Q: The target is a NUDIX domain-containing protein from Bacillota.

Target sequence: MSNYRLSARAIVIRNDNVLLNEFNNGEYYNLPGGGVEVDETLRDAVAREVLEESGLSVFVREMLYIYEYNPIRDEYRYGPRGGLSHVFRCEIDESKEVMVHRVLDSDPKNSSISTGCKWVSIDELKTINLVPKINNIIIQDIRRKDFTTKFLEDIH

Starting binder: MSSSEYLLEVYKELAEAKSSKEVGEVLYDFSLEDEKFPDEEVREEVVDEYYEGSEDEGVDFEDNPGIWEKRREEVLELIEELLS

The predicted pose of the binder on its target:
């Protein structure tokens, strides 16, 4: 039986900006998210991870993407253990903005998110180093409002 | 051969690696080596030094070539400590 890890990640959109984790001063980015814990659903995991990483509460909407990491096929990029990642479209729960630190976010182009999260415009998304490399399909699907679920096979 | 002799061979392969893919391949094989190096906890520790606890998508080393060499150096230092 496969020892694949399950993870859940979020695409959070606000005013044509996408919420990303920034690493090493912009050398690479990934989507907010992480591994699914014991006794939680995929939707619970993505909401928890967004809250932990950004301080934002979200509604979890459509599952947009599923993608697979296989160590041999994918040339060992992320380690020796395979996995399945599940990407959900998420919307900010504006009713919870009374938690002042998140409500006082400045211009999305600033690094105002305290957990290392950063707002990146749709235009800038094409040029950043997103891991995995799913920039173009995110841009396309957001602009077309195509929220159907896709299994992605070309992610490097 | 002994576990220490095998670990030294892993060290040499890592030191000679020319890409993150080559490092990853050595670490993949090492992670599964129950016979020549049975201490699973140490195998996981060595692998995690490169990938930094890496069960989520981390850096794509193919797009970040300076990072993989730094991470390899850290693994080599860990192995040197284990062999000392």
């Amino acid at each position: 039986m496969s020892n694949y890890r399950l993870s859940a990640r979020a695409i959070v959109i606000r005013n044509d900006n996408v919420l990303l984790n920034e690493f090493n001063n912009g050398e690479y980015y990934n989507l907010p998210g992480g591994g699914v814990e014991v006794d939680e659903t995929l939707r619970d995991a993505v909401a928890r991870e967004v809250l932990e990483e950004s301080g934002l509460s979200v509604f979890v909407r459509e599952m947009l993407y599923i993608y697979e990491y296989n160590p041999i096929r994918d040339e060992y990029r992320y380690g020796p253990r395979g996995g399945l990642s599940h990407v959900f479209r998420c919307e900010i729960d504006e009713s919870k903005e009374v938690m002042v630190h998140r409500v006082l976010d400045s211009d999305p182009k600033n690094s105002s998110i305290s957990t290392g999260c950063k707002w990146v415009s749709i235009d800038e998304l094409k040029t950043i180093n997103l891991v995995p490399k799913i920039n173009n399909i995110i841009i396309q699907d957001i602009r077309r409002k195509d929220f159907t679920t896709k299994f992605l096979e070309d992610i490097h | 051969m002994s576990s220490s002799e095998y670990l030294l061979e892993v060290y040499k392969e890592l030191a000679e690696a020319k890409s993150s893919k080559e490092v990853g391949e050595v670490l993949y094989d090492f992670s599964l080596e129950d016979e020549k190096f049975p201490d699973e906890e140490v195998r996981e520790e060595v692998v995690d030094e490169y990938y930094e606890g890496s069960e989520d998508e981390g850096v794509d080393f193919e797009d970040n070539p300076g990072i993989w060499e730094k991470r390899r150096e850290e693994v080599l230092e860990l192995i040197e400590e284990l062999l000392s």

A: All structures and outcomes here are computed predictions, not measurements.

Q: Does the binder variant Lys21Asn+Asp56Tyr show enhanced predicted affinity over the incumbent, the starting design?

A: No, greatly diminished. The binder's Lys21, in helix 2, forms a salt bridge with target Glu75, and its loop residue Asp56 forms one with target Arg9. Both replacements are neutral, and the variant has no reliable placement. Losing either charge pair could be responsible.

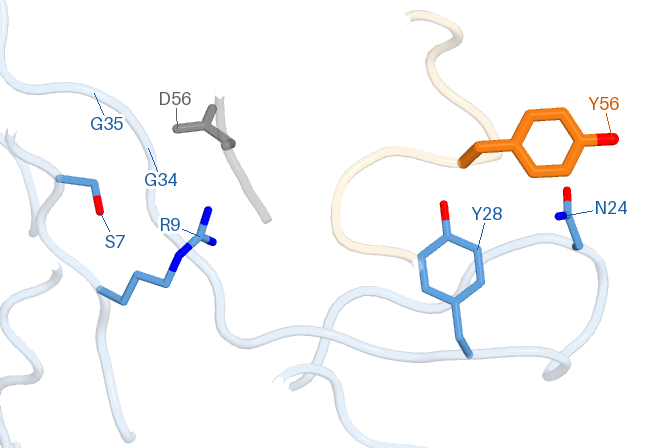
Asp56Tyr near target Arg9, Gly34 and Gly35, with the old side chain gray, the new one orange and target residues blue. Throughout, dashed lines are the polar contacts of just the one model drawn; the text follows the consensus of the predictions, so the two can differ.

Q: Should Glu25Leu+Gly58Ser bind worse than the incumbent?

A: Yes, far worse by prediction. Glu25, in the binder's helix 2, rests against target Tyr76, while its loop residue Gly58 grazes target Tyr28, Tyr78 and Val131. The variant's position is too uncertain for contacts to explain the loss.

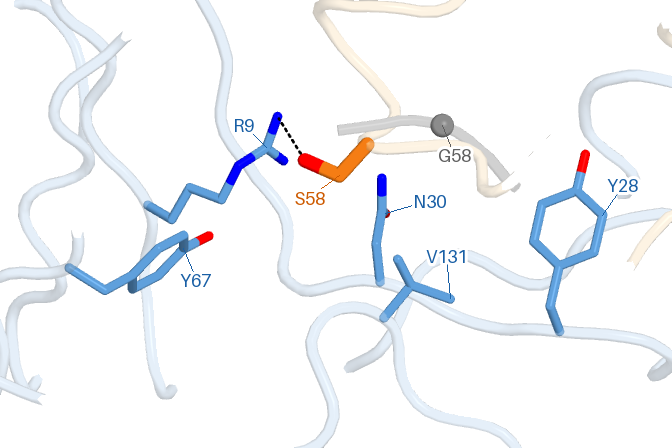
Gly58Ser near target Arg9, Tyr28 and Tyr67.

Q: Would Glu25Val+Asp60Phe be expected to raise or lower binding?

A: Lower it sharply, most likely. The binder's Val25 still touches target Tyr76, but its Phe60 merely leans on target Arg77, where the loop aspartate makes a salt bridge. Binder Glu57 also loses hydrogen bonds to target Tyr67 and Ser85 and packing against Tyr78, suggesting that the disturbance spreads along the loop.

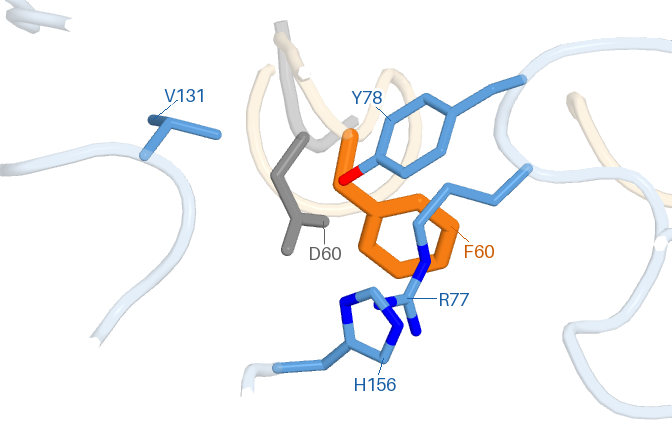
Asp60Phe near target Arg77, Tyr78 and Val131.

Q: Does Glu25Leu+Gly58Trp bind better or worse than the incumbent?

A: Much worse; predicted binding drops. No dependable arrangement emerges. Tryptophan could crowd the spot where binder Gly58 brushes target Tyr28, but Leu25 is shared with the serine variant, so bulk cannot be singled out.

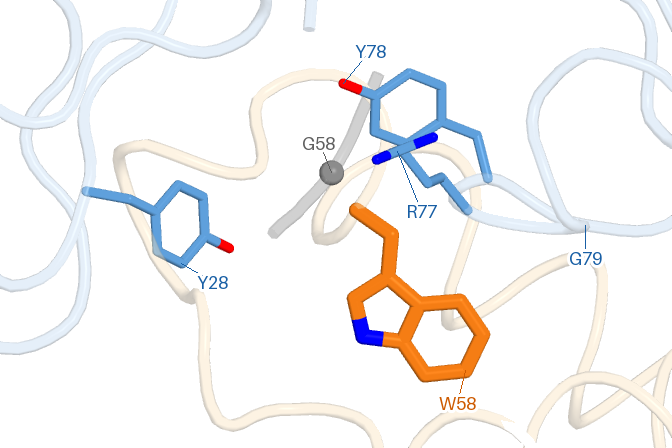
Gly58Trp near target Tyr28, Arg77 and Tyr78.

Q: Say whether Glu57Asp+Glu62Ile hurts or helps binding.

A: Neither, as modelled. The binder's Glu57 pairs with target Arg9 and hydrogen-bonds to Tyr67 and Ser85. The shorter aspartate instead meets target Phe23 and makes a backbone hydrogen bond with Asn30. In the same loop, Ile62 settles against target Arg77, which the glutamate only skims. Binder Asp56 gains a backbone hydrogen bond with target Arg9, while binder Asp63 loses its salt bridge to target Lys133. These exchanges seem to cancel.

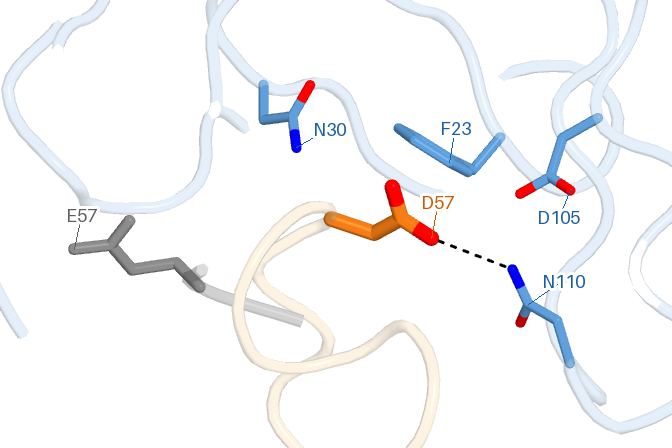
Glu57Asp near target Phe23 and Asn30.

Q: Does Glu55Asp+Asp60Tyr show enhanced affinity over the incumbent?

A: No, it is predicted to be comparable. Shortening binder Glu55 removes its contact with target Arg5, and binder Glu57 slips off target Tyr78. The new Tyr60 trades the salt bridge for packing against target Arg77 and Tyr78, which may compensate.

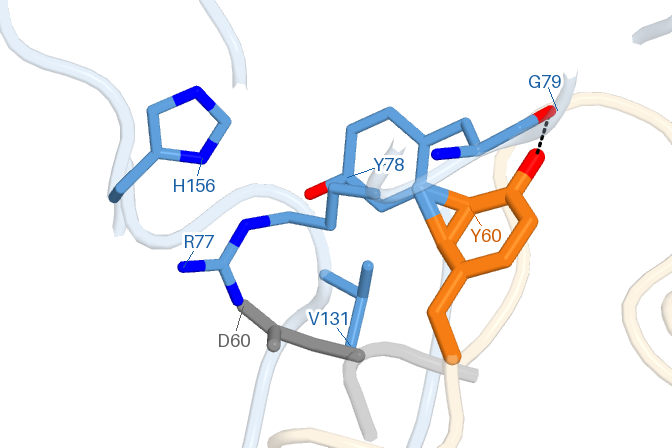
Asp60Tyr near target Arg77 and Tyr78.

Q: Should Lys21Asn+Val47Phe bind worse than the incumbent?

A: Yes, the prediction is far worse, with no trustworthy docking. The binder loses the charge facing target Glu75 and puts a large ring where its Val47, in helix 3, meets target Pro80. Both Asn21 variants fare badly, suggesting that the lysine matters, though neither isolates it.

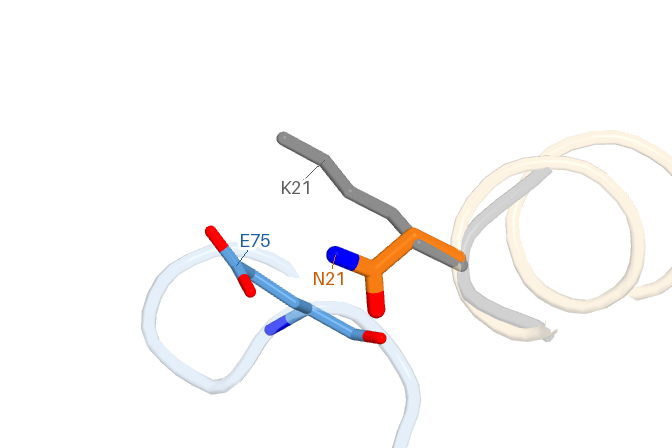
Lys21Asn near target Glu75.

Q: Would Tyr51Val+Glu57Gln be expected to raise or lower binding?

A: Lower it greatly, most likely. The binder's Tyr51, in helix 3, lies over target Tyr78, Gly79 and Pro80 and hydrogen-bonds to the Tyr76 backbone. Valine lacks that reach, and glutamine lacks the charge for target Arg9. Neither holds a lasting contact. The binder shifts, its Ser31 and Val47 leaving target Pro80 as its Phe61 meets target Tyr78.

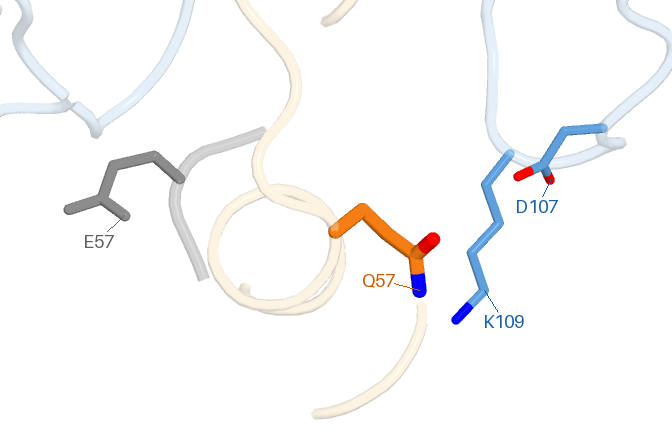
Glu57Gln near target Asp107 and Lys109.

Q: Does Val47Trp+Glu55Thr bind better or worse than the incumbent?

A: Far worse in the prediction, which cannot place it with confidence. Binder Val47 touches target Pro80, and binder Glu55 touches target Arg5. Tryptophan may be too large there, but threonine's branching could also strain the loop.

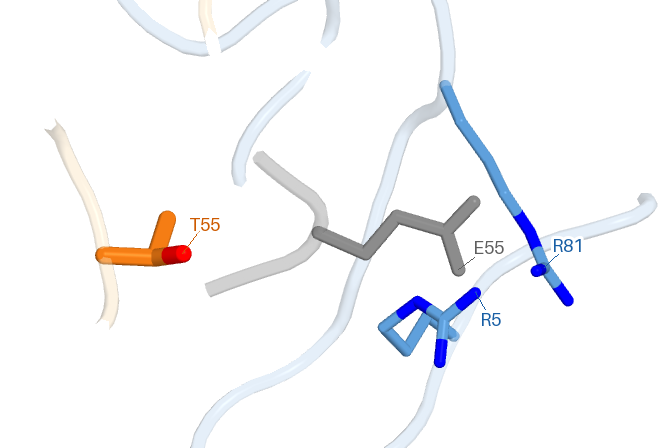
Glu55Thr near target Arg5 and Arg81.

Q: Say whether Glu25Asn+Glu57Thr hurts or helps binding.

A: It is predicted to hurt badly, leaving the binding geometry unresolved. Asparagine shortens the binder side chain lying against target Tyr76. Threonine has neither the length nor the charge that binder Glu57 brings to target Arg9, Tyr67 and Ser85.

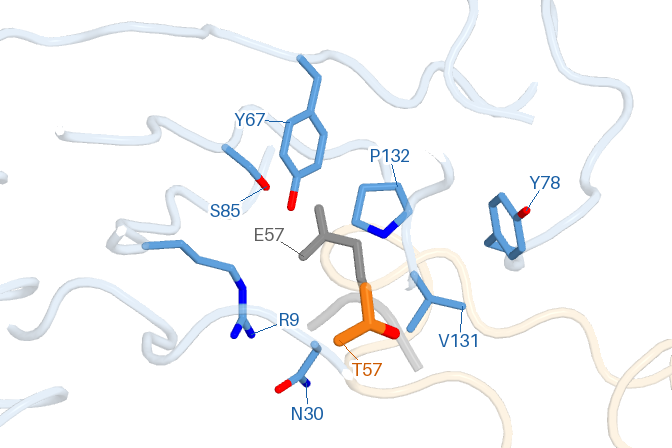
Glu57Thr near target Arg9, Tyr67 and Ser85.

Q: Does Glu57Asp+Asp60Ser show enhanced affinity over the incumbent?

A: No, computed affinity is comparable. The binder shifts, and its Asp57 gives up the glutamate's bonds, only brushing target Phe23 and nearby residues. Its Ser60 hydrogen-bonds to target Arg77, while its Glu62 takes over the salt bridge. Binder Glu55 gains packing on target Tyr78 and binder Asp56 a backbone bond with target Arg9, but the pairing with target Lys133 goes. Neighboring loop residues can apparently cover for one another.

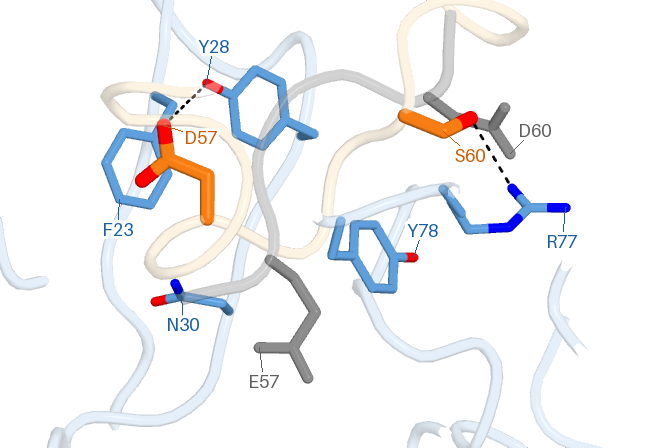
Glu57Asp+Asp60Ser near target Phe23, Asn30 and Arg77.

Q: Should Tyr51Phe+Glu57Asn bind worse than the incumbent?

A: Yes, it is modelled as worse. The binder's Phe51 keeps the ring against target Tyr78, Gly79 and Pro80 but lacks the hydroxyl for the Tyr76 backbone. Its neutral Asn57 finds no stable partner. The retained ring may be why the drop is smaller than with Tyr51Val+Glu57Gln.

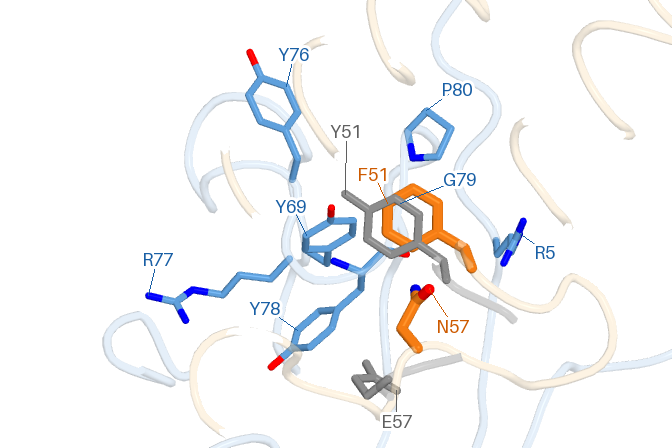
Tyr51Phe+Glu57Asn near target Tyr76, Tyr78 and Pro80.

Q: Would Gly24Met+Glu55Asp be expected to raise or lower binding?

A: Lower it steeply, most likely, and no convincing complex forms. Gly24, in the binder's helix 2, just reaches target Tyr76, so methionine may crowd it. Binder Asp55, near target Arg5, is tolerated alongside Tyr60, which casts suspicion on the methionine without proving it.

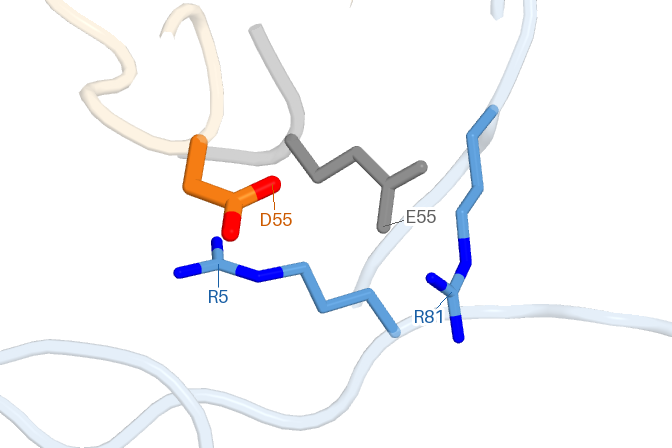
Glu55Asp near target Arg5 and Arg81.

Q: Does Val47Leu+Glu57Ser bind better or worse than the incumbent?

A: Much worse; the predicted pose is unreliable too. Leucine enlarges the binder residue beside target Pro80, and serine removes the acid facing target Arg9. Every neutral replacement of binder Glu57 so far accompanies a loss, suggesting that the charge matters.

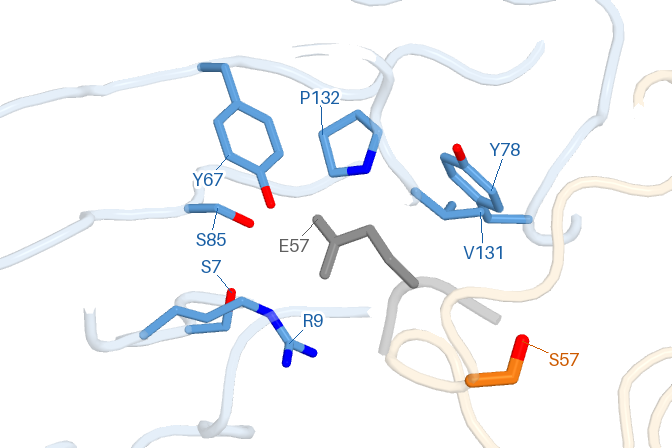
Glu57Ser near target Arg9, Tyr67 and Ser85.

Q: Say whether Glu25Ile+Glu55Thr hurts or helps binding.

A: It hurts greatly, according to the prediction. Branched, neutral side chains replace the binder glutamates touching target Tyr76 and Arg5. Without a credible placement, the cause stays open.

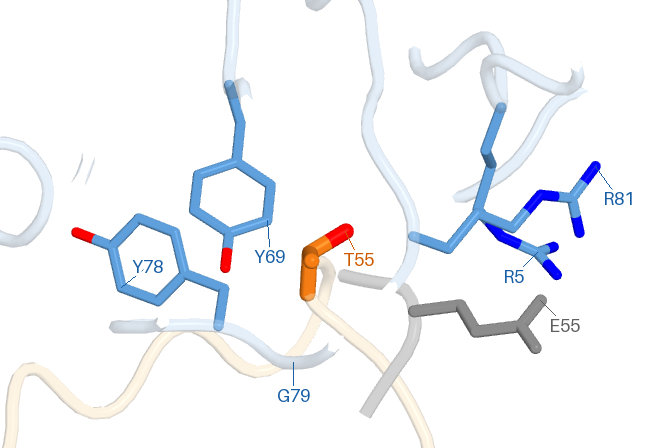
Glu55Thr near target Arg5, Tyr78 and Arg81.

Q: Does Glu57Asp+Gly58Glu show enhanced affinity over the incumbent?

A: Yes, predicted affinity is enhanced, and this becomes the incumbent. The binder's Asp57 only grazes target Arg9, but Glu58, replacing a glycine with little contact, takes over the Arg9 salt bridge and the hydrogen bonds to target Tyr67 and Ser85.

The binder also shifts. Its Leu27 and Tyr50 replace Ser31 and Val47 against target Pro80, its Asp48 pairs with target Arg81, and its Tyr51 lets go of the target Tyr76 backbone. Other Asp57 variants only break even, so Glu58 plausibly drives the gain, although it never appears alone.

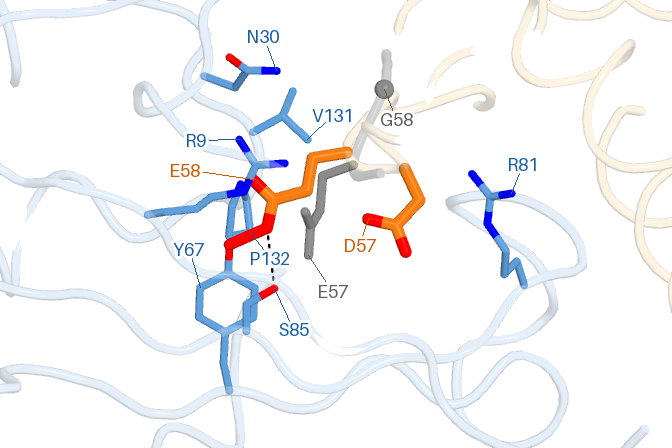
Glu57Asp+Gly58Glu near target Arg9, Tyr67 and Ser85.

Q: Should Glu49Asp+Asp60Val bind worse than this incumbent?

A: Yes, far worse as computed, with no secure placement. Glu49, in the binder's helix 3, has no regular target partner, whereas its Asp60 pairs with target Arg77 and nestles against Tyr78 and Val131. Tyrosine and serine are tolerated at 60 in earlier steps, while phenylalanine and valine accompany large losses, so a polar group may matter.

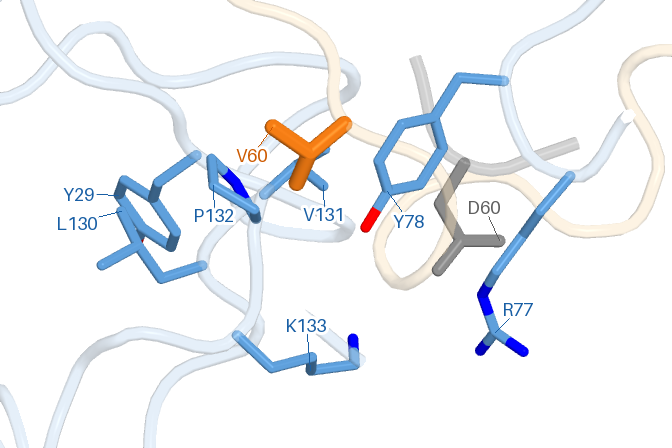
Asp60Val near target Arg77, Tyr78 and Val131.

Q: Would Glu25Lys+Glu55Gly be expected to raise or lower binding?

A: Raise it, most likely, making this the incumbent. The binder's Lys25 lies against target Tyr76 as the glutamate does. Its Gly55 lightly touches target Arg81, replacing a glutamate that by now has no steady partner. These contacts do not explain the gain. Position 25 may suit a long, charged side chain, and glycine may relax the loop, but their effects cannot be separated.

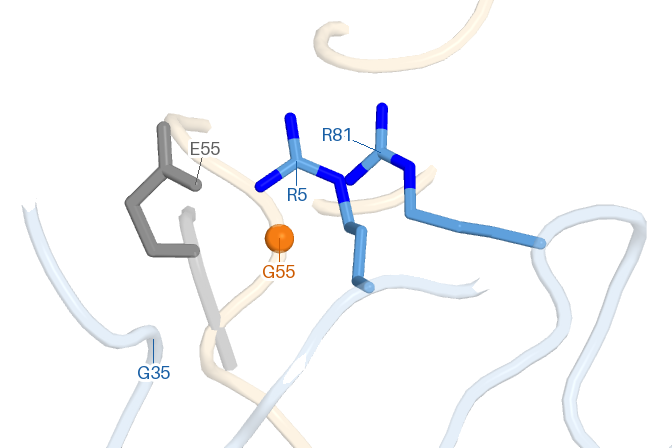
Glu55Gly near target Arg5, Gly35 and Arg81.

Q: Does Tyr51Trp+Asp57Leu bind better or worse than the incumbent?

A: Worse; expected binding drops. The binder's Tyr51 now hydrogen-bonds to the backbone of target Tyr78 and Arg81 and covers Gly79 and Pro80, while tryptophan sustains no contact. Its Leu57 packs against target Tyr67, Tyr69, Tyr78 and Pro132, far more than the aspartate touches, and its Val47 returns to target Pro80.

However, binder Glu58 loses its packing on target Arg9 and its hydrogen bond to Tyr67, and binder Glu62 loses a salt bridge to target Arg77. The added hydrophobic contact apparently cannot repay these losses.

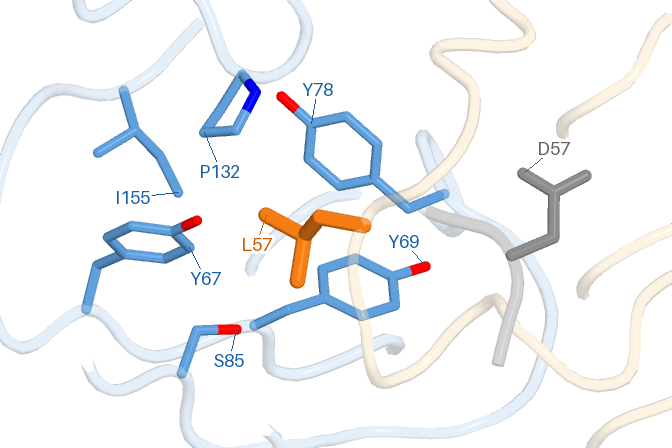
Asp57Leu near target Tyr67, Tyr69, Tyr78 and Pro132.

Q: Which design comes out best overall?

A: The one carrying Glu25Lys+Glu55Gly+Glu57Asp+Gly58Glu. It is predicted to bind far better than the start, and its interface is modelled with confidence.

Final binder: MSSSEYLLEVYKELAEAKSSKEVGKVLYDFSLEDEKFPDEEVREEVVDEYYEGSGDDEVDFEDNPGIWEKRREEVLELIEELLS

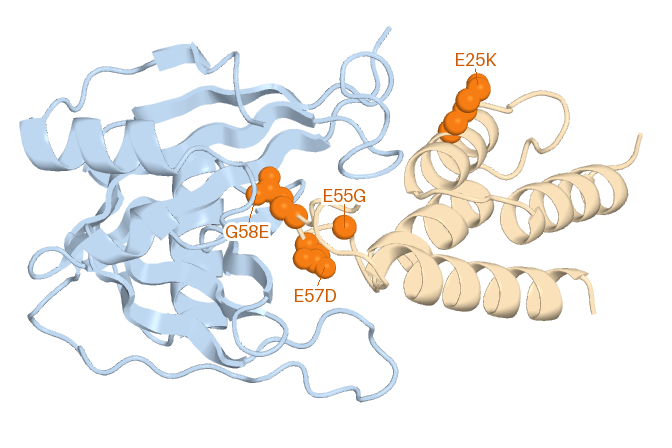
The whole final complex, with the target pale blue, the binder pale orange and side chains that differ from the start as orange spheres.

Q: What does this target want from a binder?

A: The predictions favor an acidic loop facing the target's basic residues. Binder Glu58 pairs with target Arg9 and hydrogen-bonds to Tyr67, with Asp56 also engaging Arg9. Binder Asp60, Glu62 and Asp63 surround target Arg77, and Asp63 also reaches target Lys133.

They also favor helices that cover the target loop from Pro71 to Arg81. Binder Leu27, Tyr28, Tyr50 and Tyr51 gather around target Pro80, with the ring and hydroxyl of Tyr51 suiting the exposed backbone nearby. Binder Lys21 pairs with target Glu75, Lys25 lies on target Tyr76, and Asp48 pairs with target Arg81.

The predictions disfavor replacing binder Lys21, Tyr51 or Asp56, enlarging 24 or 47, and using neutral residues at 25 or 57, threonine at 55, or purely hydrophobic residues at 60. Because every step pairs edits, each of these warnings is an inference.